The target is a transcriptional regulator from Hyphomicrobiales, possibly a single domain of it: MDDELRDFLRHSLRSVWNIELLLLLSRHQGRAWTAGDLVRELRASDLVVSQGVEGLQQAGLIIAGTDGSYRYSPVTPDLDRLVQQLERVYRERPSTVTKALFSSPTDKLSTFADAFRLKKD

The starting binder is a nanobody, with both chains numbered sequentially: QVQLVESGGGSVQPGESLRLSCQASGRIISKFSMAWYRQAPGKQRELVARILTDGKLDYGDSAWGRFTISRDNTRNTVYLQMTSLNVEDTAVYYCNGFLFLSRGSPTYYHYWGRGTQVTVSS

Here is the predicted structure of the unmutated complex.
């Protein structure tokens, strides 16, 4: 996995639920989904979906319609390319994706060292 | 650092037209996805129109057929031409810039203007 896709995962998506939500929408690009449809299709909570659609909108990956539905609409060609790369990697090597989400230097840093540094800050 | 300043708002009668301008300073907007959003009293902020970095246009449902977004990179300015205005178009209109960085932390930035009021009343 290259550094560009890793940064996208860690800073734009941050969770497996957001990946699942994004990829559902990107595979059905001609379809708009209500929050209720997304809850049912993903078998996720209302909270997971509501937080997910907010985060994906902020990251420039989806838009809301006036009827409260959501659709895939990346704001740059680079974002669309990264979503297509993610779809392939997640389908073929899903543990590589989940490992990248949780293997950040911050997540792996010792609590002693980070606690000492944070205390000085 | 990017500063966005909207202008061109005002009071008009139904059926009239307005042209909003968003002047950017600090950075060249040709590298941004630029957009207009609006927020009416008691409603959530909604997308009106956006112009992507590759020139592709995307319109919100409320703007379809009546509003046109355009960009003048020589003036570092984005416009919203609004026609056939009605009372439902009364809102504060906000300019937005979106910058995607394919590497980094964070990987994207949003920039917002302070807004310009549009009021449509008879």
């Amino acid at each position: 996995m290259d550094d560009e896709l890793r940064d996208f995962l860690r800073h734009s998506l941050r969770s497996v639920w957001n990946i699942e939500l994004l990829l559902l929408l990107s595979r059905h690009q001609g379809r708009a989904w209500t929050a209720g449809d997304l809850v049912r299709e993903l078998r996720a909570s209302d909270l997971v979906v509501s937080q997910g659609v907010e985060g994906l909108q902020q990251a420039g990956l989806i838009i809301a319609g006036t009827d409260g539905s959501y659709r895939y609409s990346p704001v740059t060609p680079d974002l669309d390319r990264l979503v297509q790369q993610l779809e392939r990697v997640y389908r073929e090597r899903p543990s590589t994706v989940t490992k990248a989400l949780f293997s950040s230097p911050t997540d792996k840093l010792s609590t002693f060292a980070d606690a000492f540094r944070l205390k000085k800050d | 650092q990017v500063q966005l300043v909207e202008s061109g708002g005002g009071s008009v009668q139904p059926g009239e037209s307005l042209r909003l301008s968003c002047q950017a300073s600090g950075r060249i907007i040709s590298k941004f996805s630029m957009a207009w959003y609006r927020q009416a009293p008691g409603k959530q902020r909604e997308l009106v129109a956006r112009i992507l970095t590759d020139g592709k246009l995307d319109y919100g449902d409320s703007a379809w057929g009546r509003f046109t977004i355009s960009r003048d990179n020589t003036r570092n300015t984005v416009y919203l031409q609004m026609t056939s205005l009605n009372v439902e178009d009364t809102a504060v209109y906000y300019c937005n810039g979106f910058l995607f960085l394919s590497r980094g932390s964070p990987t994207y930035y949003h920039y917002w203007g302070r807004g310009t009021q549009v009021t449509v009343s008879s």

Nothing here comes from experiment, as every structure and outcome is a prediction.

Q: Binder Thr53, in CDR2, only grazes the target's Val75, Thr76 and Pro77. Would the binder bind better or worse after T53V?

A: Far worse, by prediction, with no reliable pose. Such light contacts do not explain this, though the lost hydroxyl may help shape the loop.

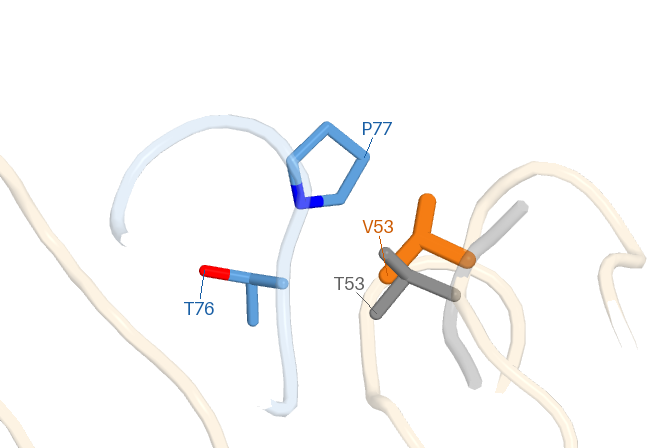
T53V beside target Thr76 and Pro77, with the old side chain gray, the new one orange and target residues blue. Dashes in these pictures mark polar contacts in a single prediction; a bond that most other predictions lack is treated as absent in the text.

Q: Binder Leu52 rests on target Val75. In CDR3, Thr107 meets the target's Asp7, His11 and Ser12, and Tyr108 its Ser12, Gln58 and Ala59. Judge the L52F, T107H, Y108N design: does binding drop?

A: Yes, predicted binding drops steeply. The binder finds no convincing placement, and no single substitution can be blamed.

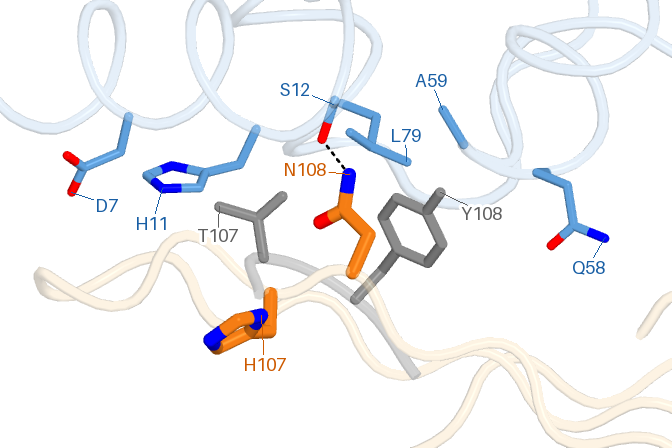
T107H and Y108N with target Asp7, His11, Ser12, Gln58 and Ala59.

Q: Binder Ser33 (CDR1) and Arg50 (CDR2) both lean on target Val75, and Arg50 hydrogen-bonds to target Ser73. If S33V and R50L were made, would binding suffer?

A: Yes, it is expected to suffer badly. No dependable complex emerges, perhaps because both new side chains lack hydrogen-bonding groups.

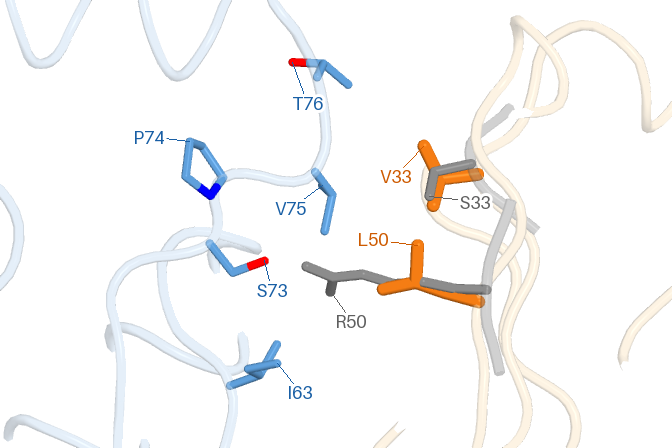
R50L and S33V near target Ser73, Pro74 and Val75.

Q: Binder Ser33 adjoins target Val75, while Tyr108 lies against target Ser12, Gln58 and Ala59. Does S33W with Y108F make the association less stable?

A: Yes, it is computed to be much less stable, and the pose is uncertain. Tryptophan may be too bulky, or the tyrosine hydroxyl may be missed.

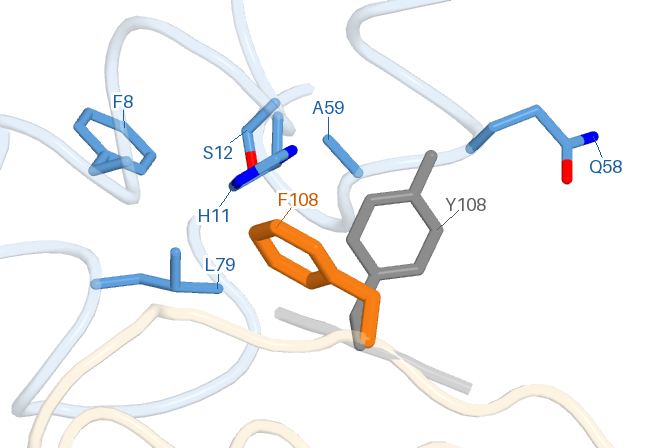
Y108F, overlaid on the earlier pose, with target Ser12, Gln58 and Ala59.

Q: In the binder's CDR3, Ser102 hydrogen-bonds to target Glu4, and His110 to the backbone of target Gln58. What is the binding consequence of S102G with H110K?

A: Enhanced predicted binding, making this the working design. Gly102 only brushes target Glu4 and Asp7, and binder residues 105, 107 and 108 each shed a contact. Lys110, however, bonds to both the backbone and side chain of Gln58. Its longer reach may help, though neither substitution is tested alone.

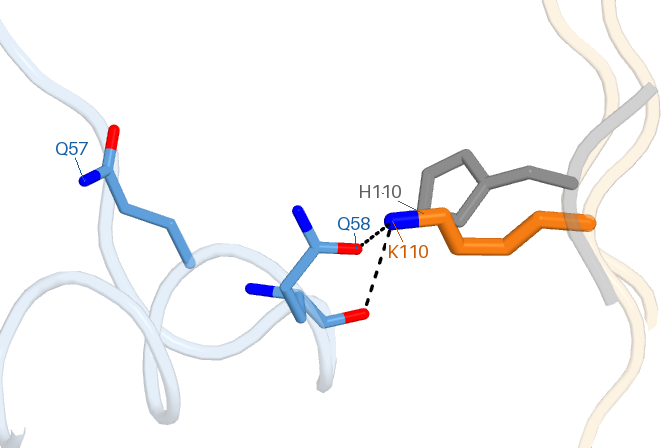
H110K beside target Gln57 and Gln58.

Q: Binder Leu52 touches target Val75 and Thr76, while Phe98 in CDR3 covers the target's Ala59, Gly60, Val75, Thr76 and Leu79. Is binding better or worse after L52Y and F98H?

A: Much worse than the working design, the prediction says. Tyr52 adds a hydrogen bond to the target's Pro74 backbone and reaches its Pro77, but His98 keeps only Val75. A smaller, polar ring probably suits this largely nonpolar patch poorly.

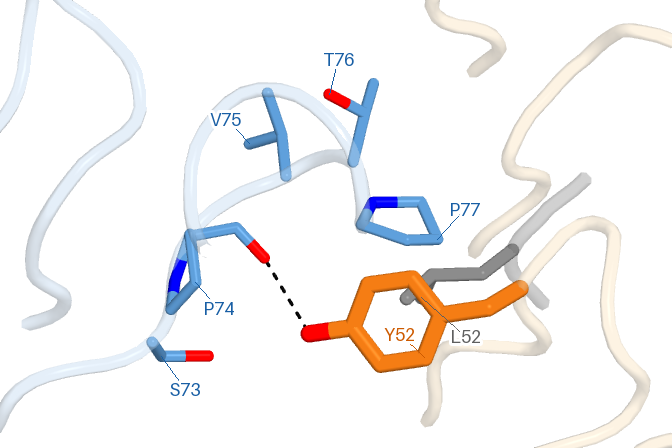
L52Y with target Pro74, Val75, Thr76 and Pro77.

Q: Binder Ser33 now hydrogen-bonds to the target's Val75 backbone, and Phe100 in CDR3 sits on target Asp78, Leu79 and Leu82. Does binding drop with S33Q and F100L?

A: Yes, a large drop is predicted, with no trustworthy pose. Glutamine may be too long, leucine too small, or both.

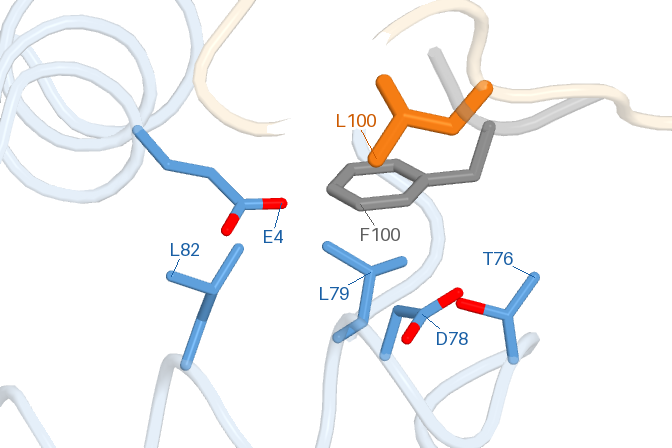
F100L, overlaid on the earlier pose, with target Asp78, Leu79 and Leu82.

Q: Binder Gly102 skims target Glu4 and Asp7. Would binding suffer with G102T?

A: Yes, severely in the prediction, and the binder has no clear placement. Since glycine and serine both fit, threonine's branch may crowd the site or strain the loop.

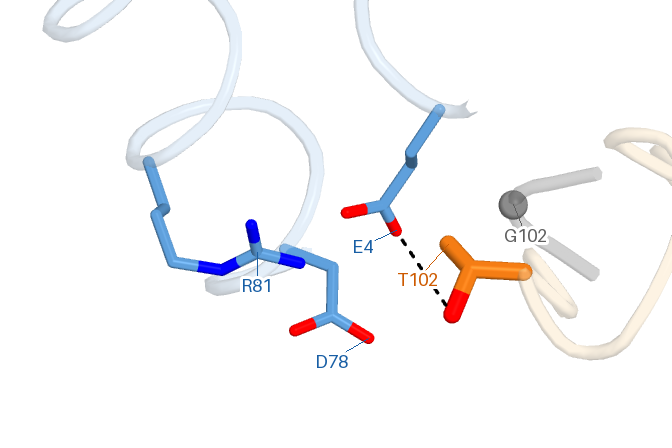
G102T near target Glu4, Asp78 and Arg81.

Q: Binder Arg103, in CDR3, lies against target Asp3 and Glu4, forming a salt bridge with Asp3. Does R103S make the association less stable?

A: No, computed stability is about the same, and the working design keeps arginine. Ser103 just touches Asp3. The lost salt bridge seems to add little, perhaps because water competes for it.

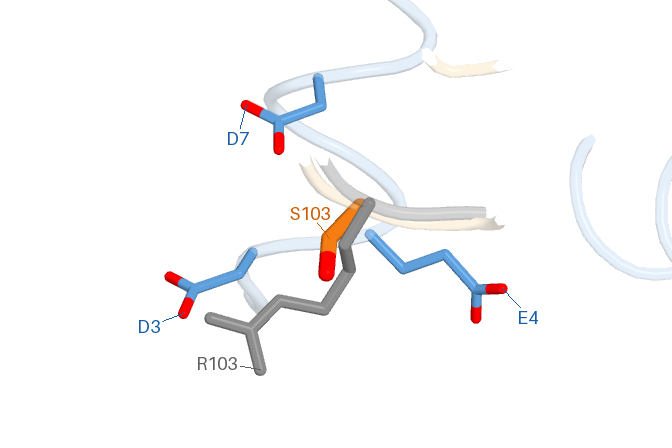
R103S with target Asp3, Glu4 and Asp7.

Q: Binder Ser33 touches target Val75 and hydrogen-bonds to its backbone. How would you summarise the effect of S33T?

A: Enhanced binding is predicted, and Thr33 joins the working design. It keeps both interactions, while binder Asp58 loses its salt bridge to target Arg71. The contacts show no gain, but the added methyl may fit more snugly against Val75.

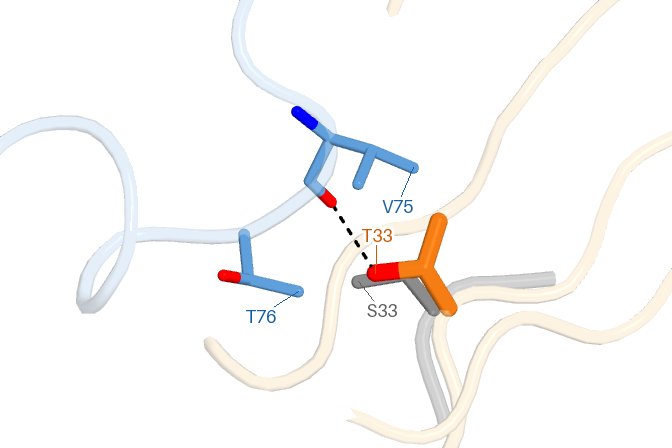
S33T beside target Val75 and Thr76.

Q: Binder Asp58 (CDR2) hydrogen-bonds to target Ser73. In CDR3, Gly102 skims target Glu4 and Asp7, and the Gly104 backbone bonds to target Asp7 and His11. Is binding better or worse after D58H, G102S and G104P?

A: Better, as modelled, so all three carry forward. His58 keeps the Ser73 bond, and Ser102 regains its bond to Glu4. Pro104 gives up glycine's bonds, but binder Pro106 settles on Asp7 and His11, and framework Asp61 forms a salt bridge with target Arg71. Proline may stiffen the loop usefully, though the credit cannot be divided.

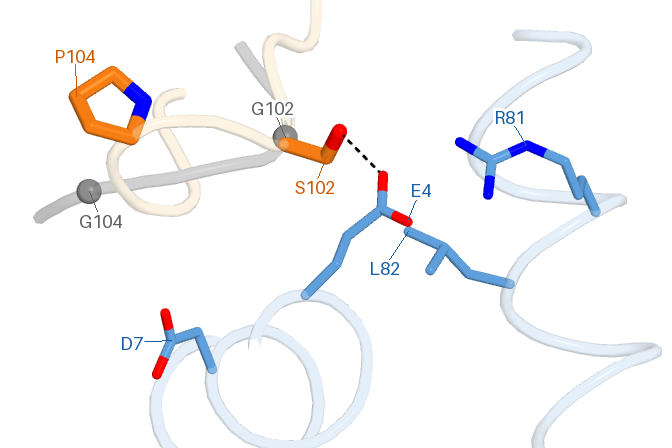
G102S and G104P near target Glu4 and Asp7.

Q: Binder Phe100 now nestles against target Phe8, Asp78, Leu79 and Leu82. Judge F100L alone: does binding drop?

A: Yes, predicted binding plunges, and no firm pose remains. Leucine is also hydrophobic, so this site probably needs the breadth of a ring.

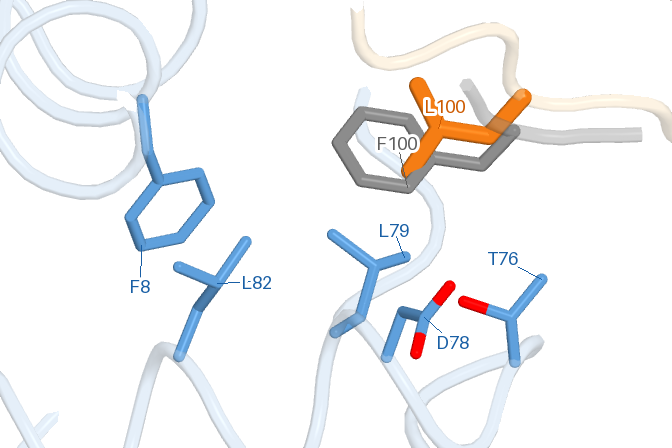
F100L among target Phe8, Asp78, Leu79 and Leu82.

Q: Binder Thr33 rests on target Val75 and bonds to its backbone. If T33K were made, would binding suffer?

A: Yes, it is expected to suffer greatly, with no credible pose. Long, charged lysine likely cannot fit where short serine and threonine do.

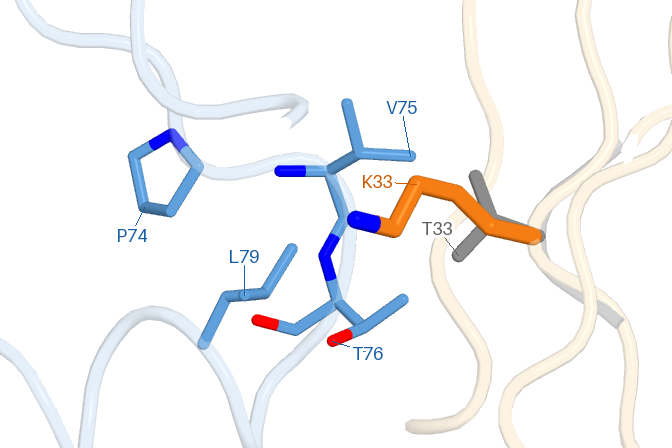
T33K, overlaid on the earlier pose, near target Pro74, Val75 and Thr76.

Q: Binder Arg50 hydrogen-bonds to the backbone and side chain of target Ser73 and touches target Val75. Does R50L alone make the association less stable?

A: Yes, far less stable by prediction. Leu50 keeps Val75 but loses both bonds, and binder Asp61 lets go of the target's Thr66 backbone. Arginine's polar tip appears to be an anchor.

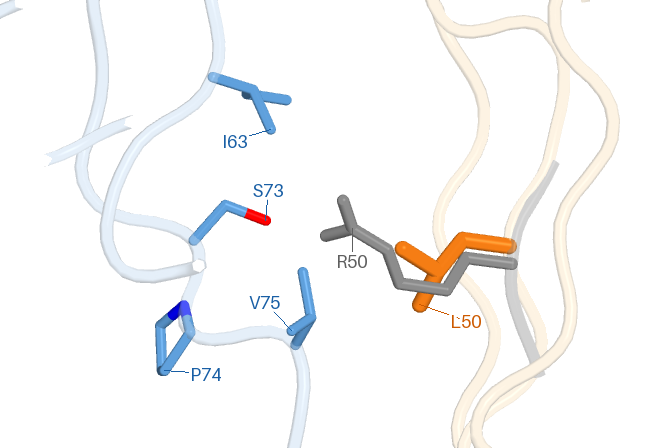
R50L with target Ile63, Ser73 and Val75.

Q: Binder Asp54, in CDR2, lies against target Pro77. What does D54F mean for binding?

A: Reduced predicted binding. Phe54 finds no lasting contact, and the bonds from binder His58 to target Ser73 and binder Asp61 to target Thr66 disappear. The large ring may shift the loop instead of stacking on the proline.

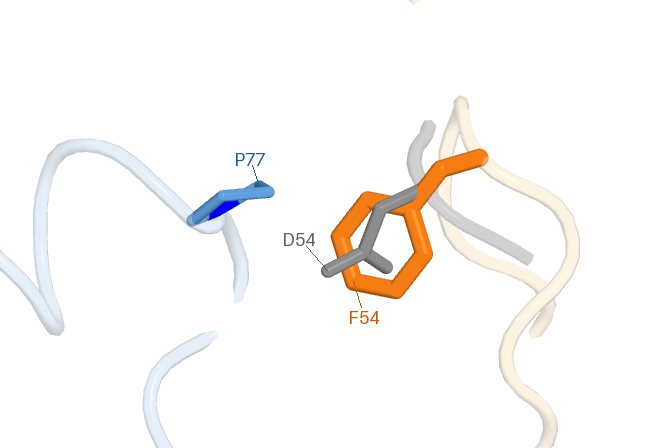
D54F near target Pro77.

Q: Binder Phe100 touches target Phe8, Asp78, Leu79 and Leu82, Pro104 grazes target Asp7, and Tyr108 hydrogen-bonds to target Ser12 and the Ala59 backbone. Is binding better or worse after F100W, P104D and Y108F?

A: Far worse, according to the prediction. Trp100 keeps the same partners, Asp104 has no stable contact, and Phe108 still touches Ala59 but loses both bonds. The missing hydroxyl, a negative charge near Asp7 or tryptophan's bulk could each contribute.

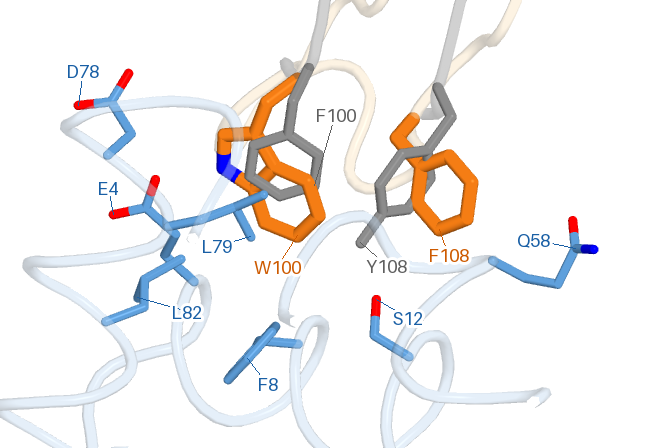
F100W and Y108F with target Phe8, Ser12, Leu79 and Leu82.

The best design carries S33T, D58H, G104P and H110K, with position 102 back at serine, and is predicted to bind far better than the start: QVQLVESGGGSVQPGESLRLSCQASGRIISKFTMAWYRQAPGKQRELVARILTDGKLHYGDSAWGRFTISRDNTRNTVYLQMTSLNVEDTAVYYCNGFLFLSRPSPTYYKYWGRGTQVTVSS

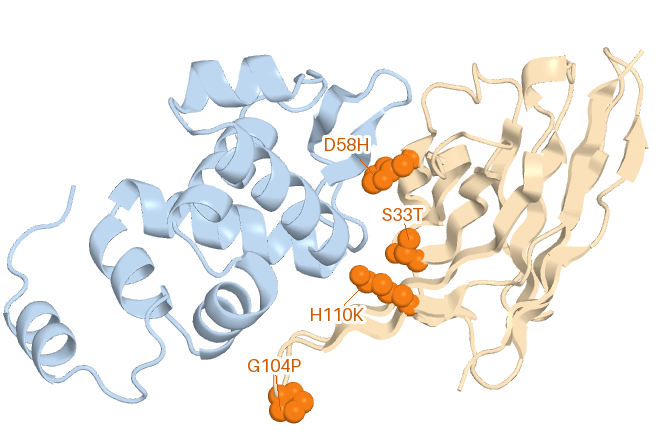
The final complex, with the target pale blue, the binder pale orange and side chains that differ from the start as orange spheres.

The predictions favor a binder that grips the target's Ser73–Val75 loop and the nonpolar surface around its Leu79. On the binder, that means a small hydroxyl side chain at 33, preferably threonine, arginine at 50 to bond with Ser73, and phenylalanine at 100 and probably 98. Around this core they favor Thr53, Asp54, serine or glycine at 102, Tyr108 bonding to target Ser12 and Ala59, and Lys110 bonding to target Gln58. His58 and Pro104 are supported only as part of a combination, and Arg103's charge looks dispensable.

The predictions argue against long or bulky side chains at 33, leucine at 50 or 100, valine at 53, phenylalanine at 54 and threonine at 102. Every design that trades a polar side chain for a hydrophobic one at 33, 50, 53 or 54 is predicted to bind less well.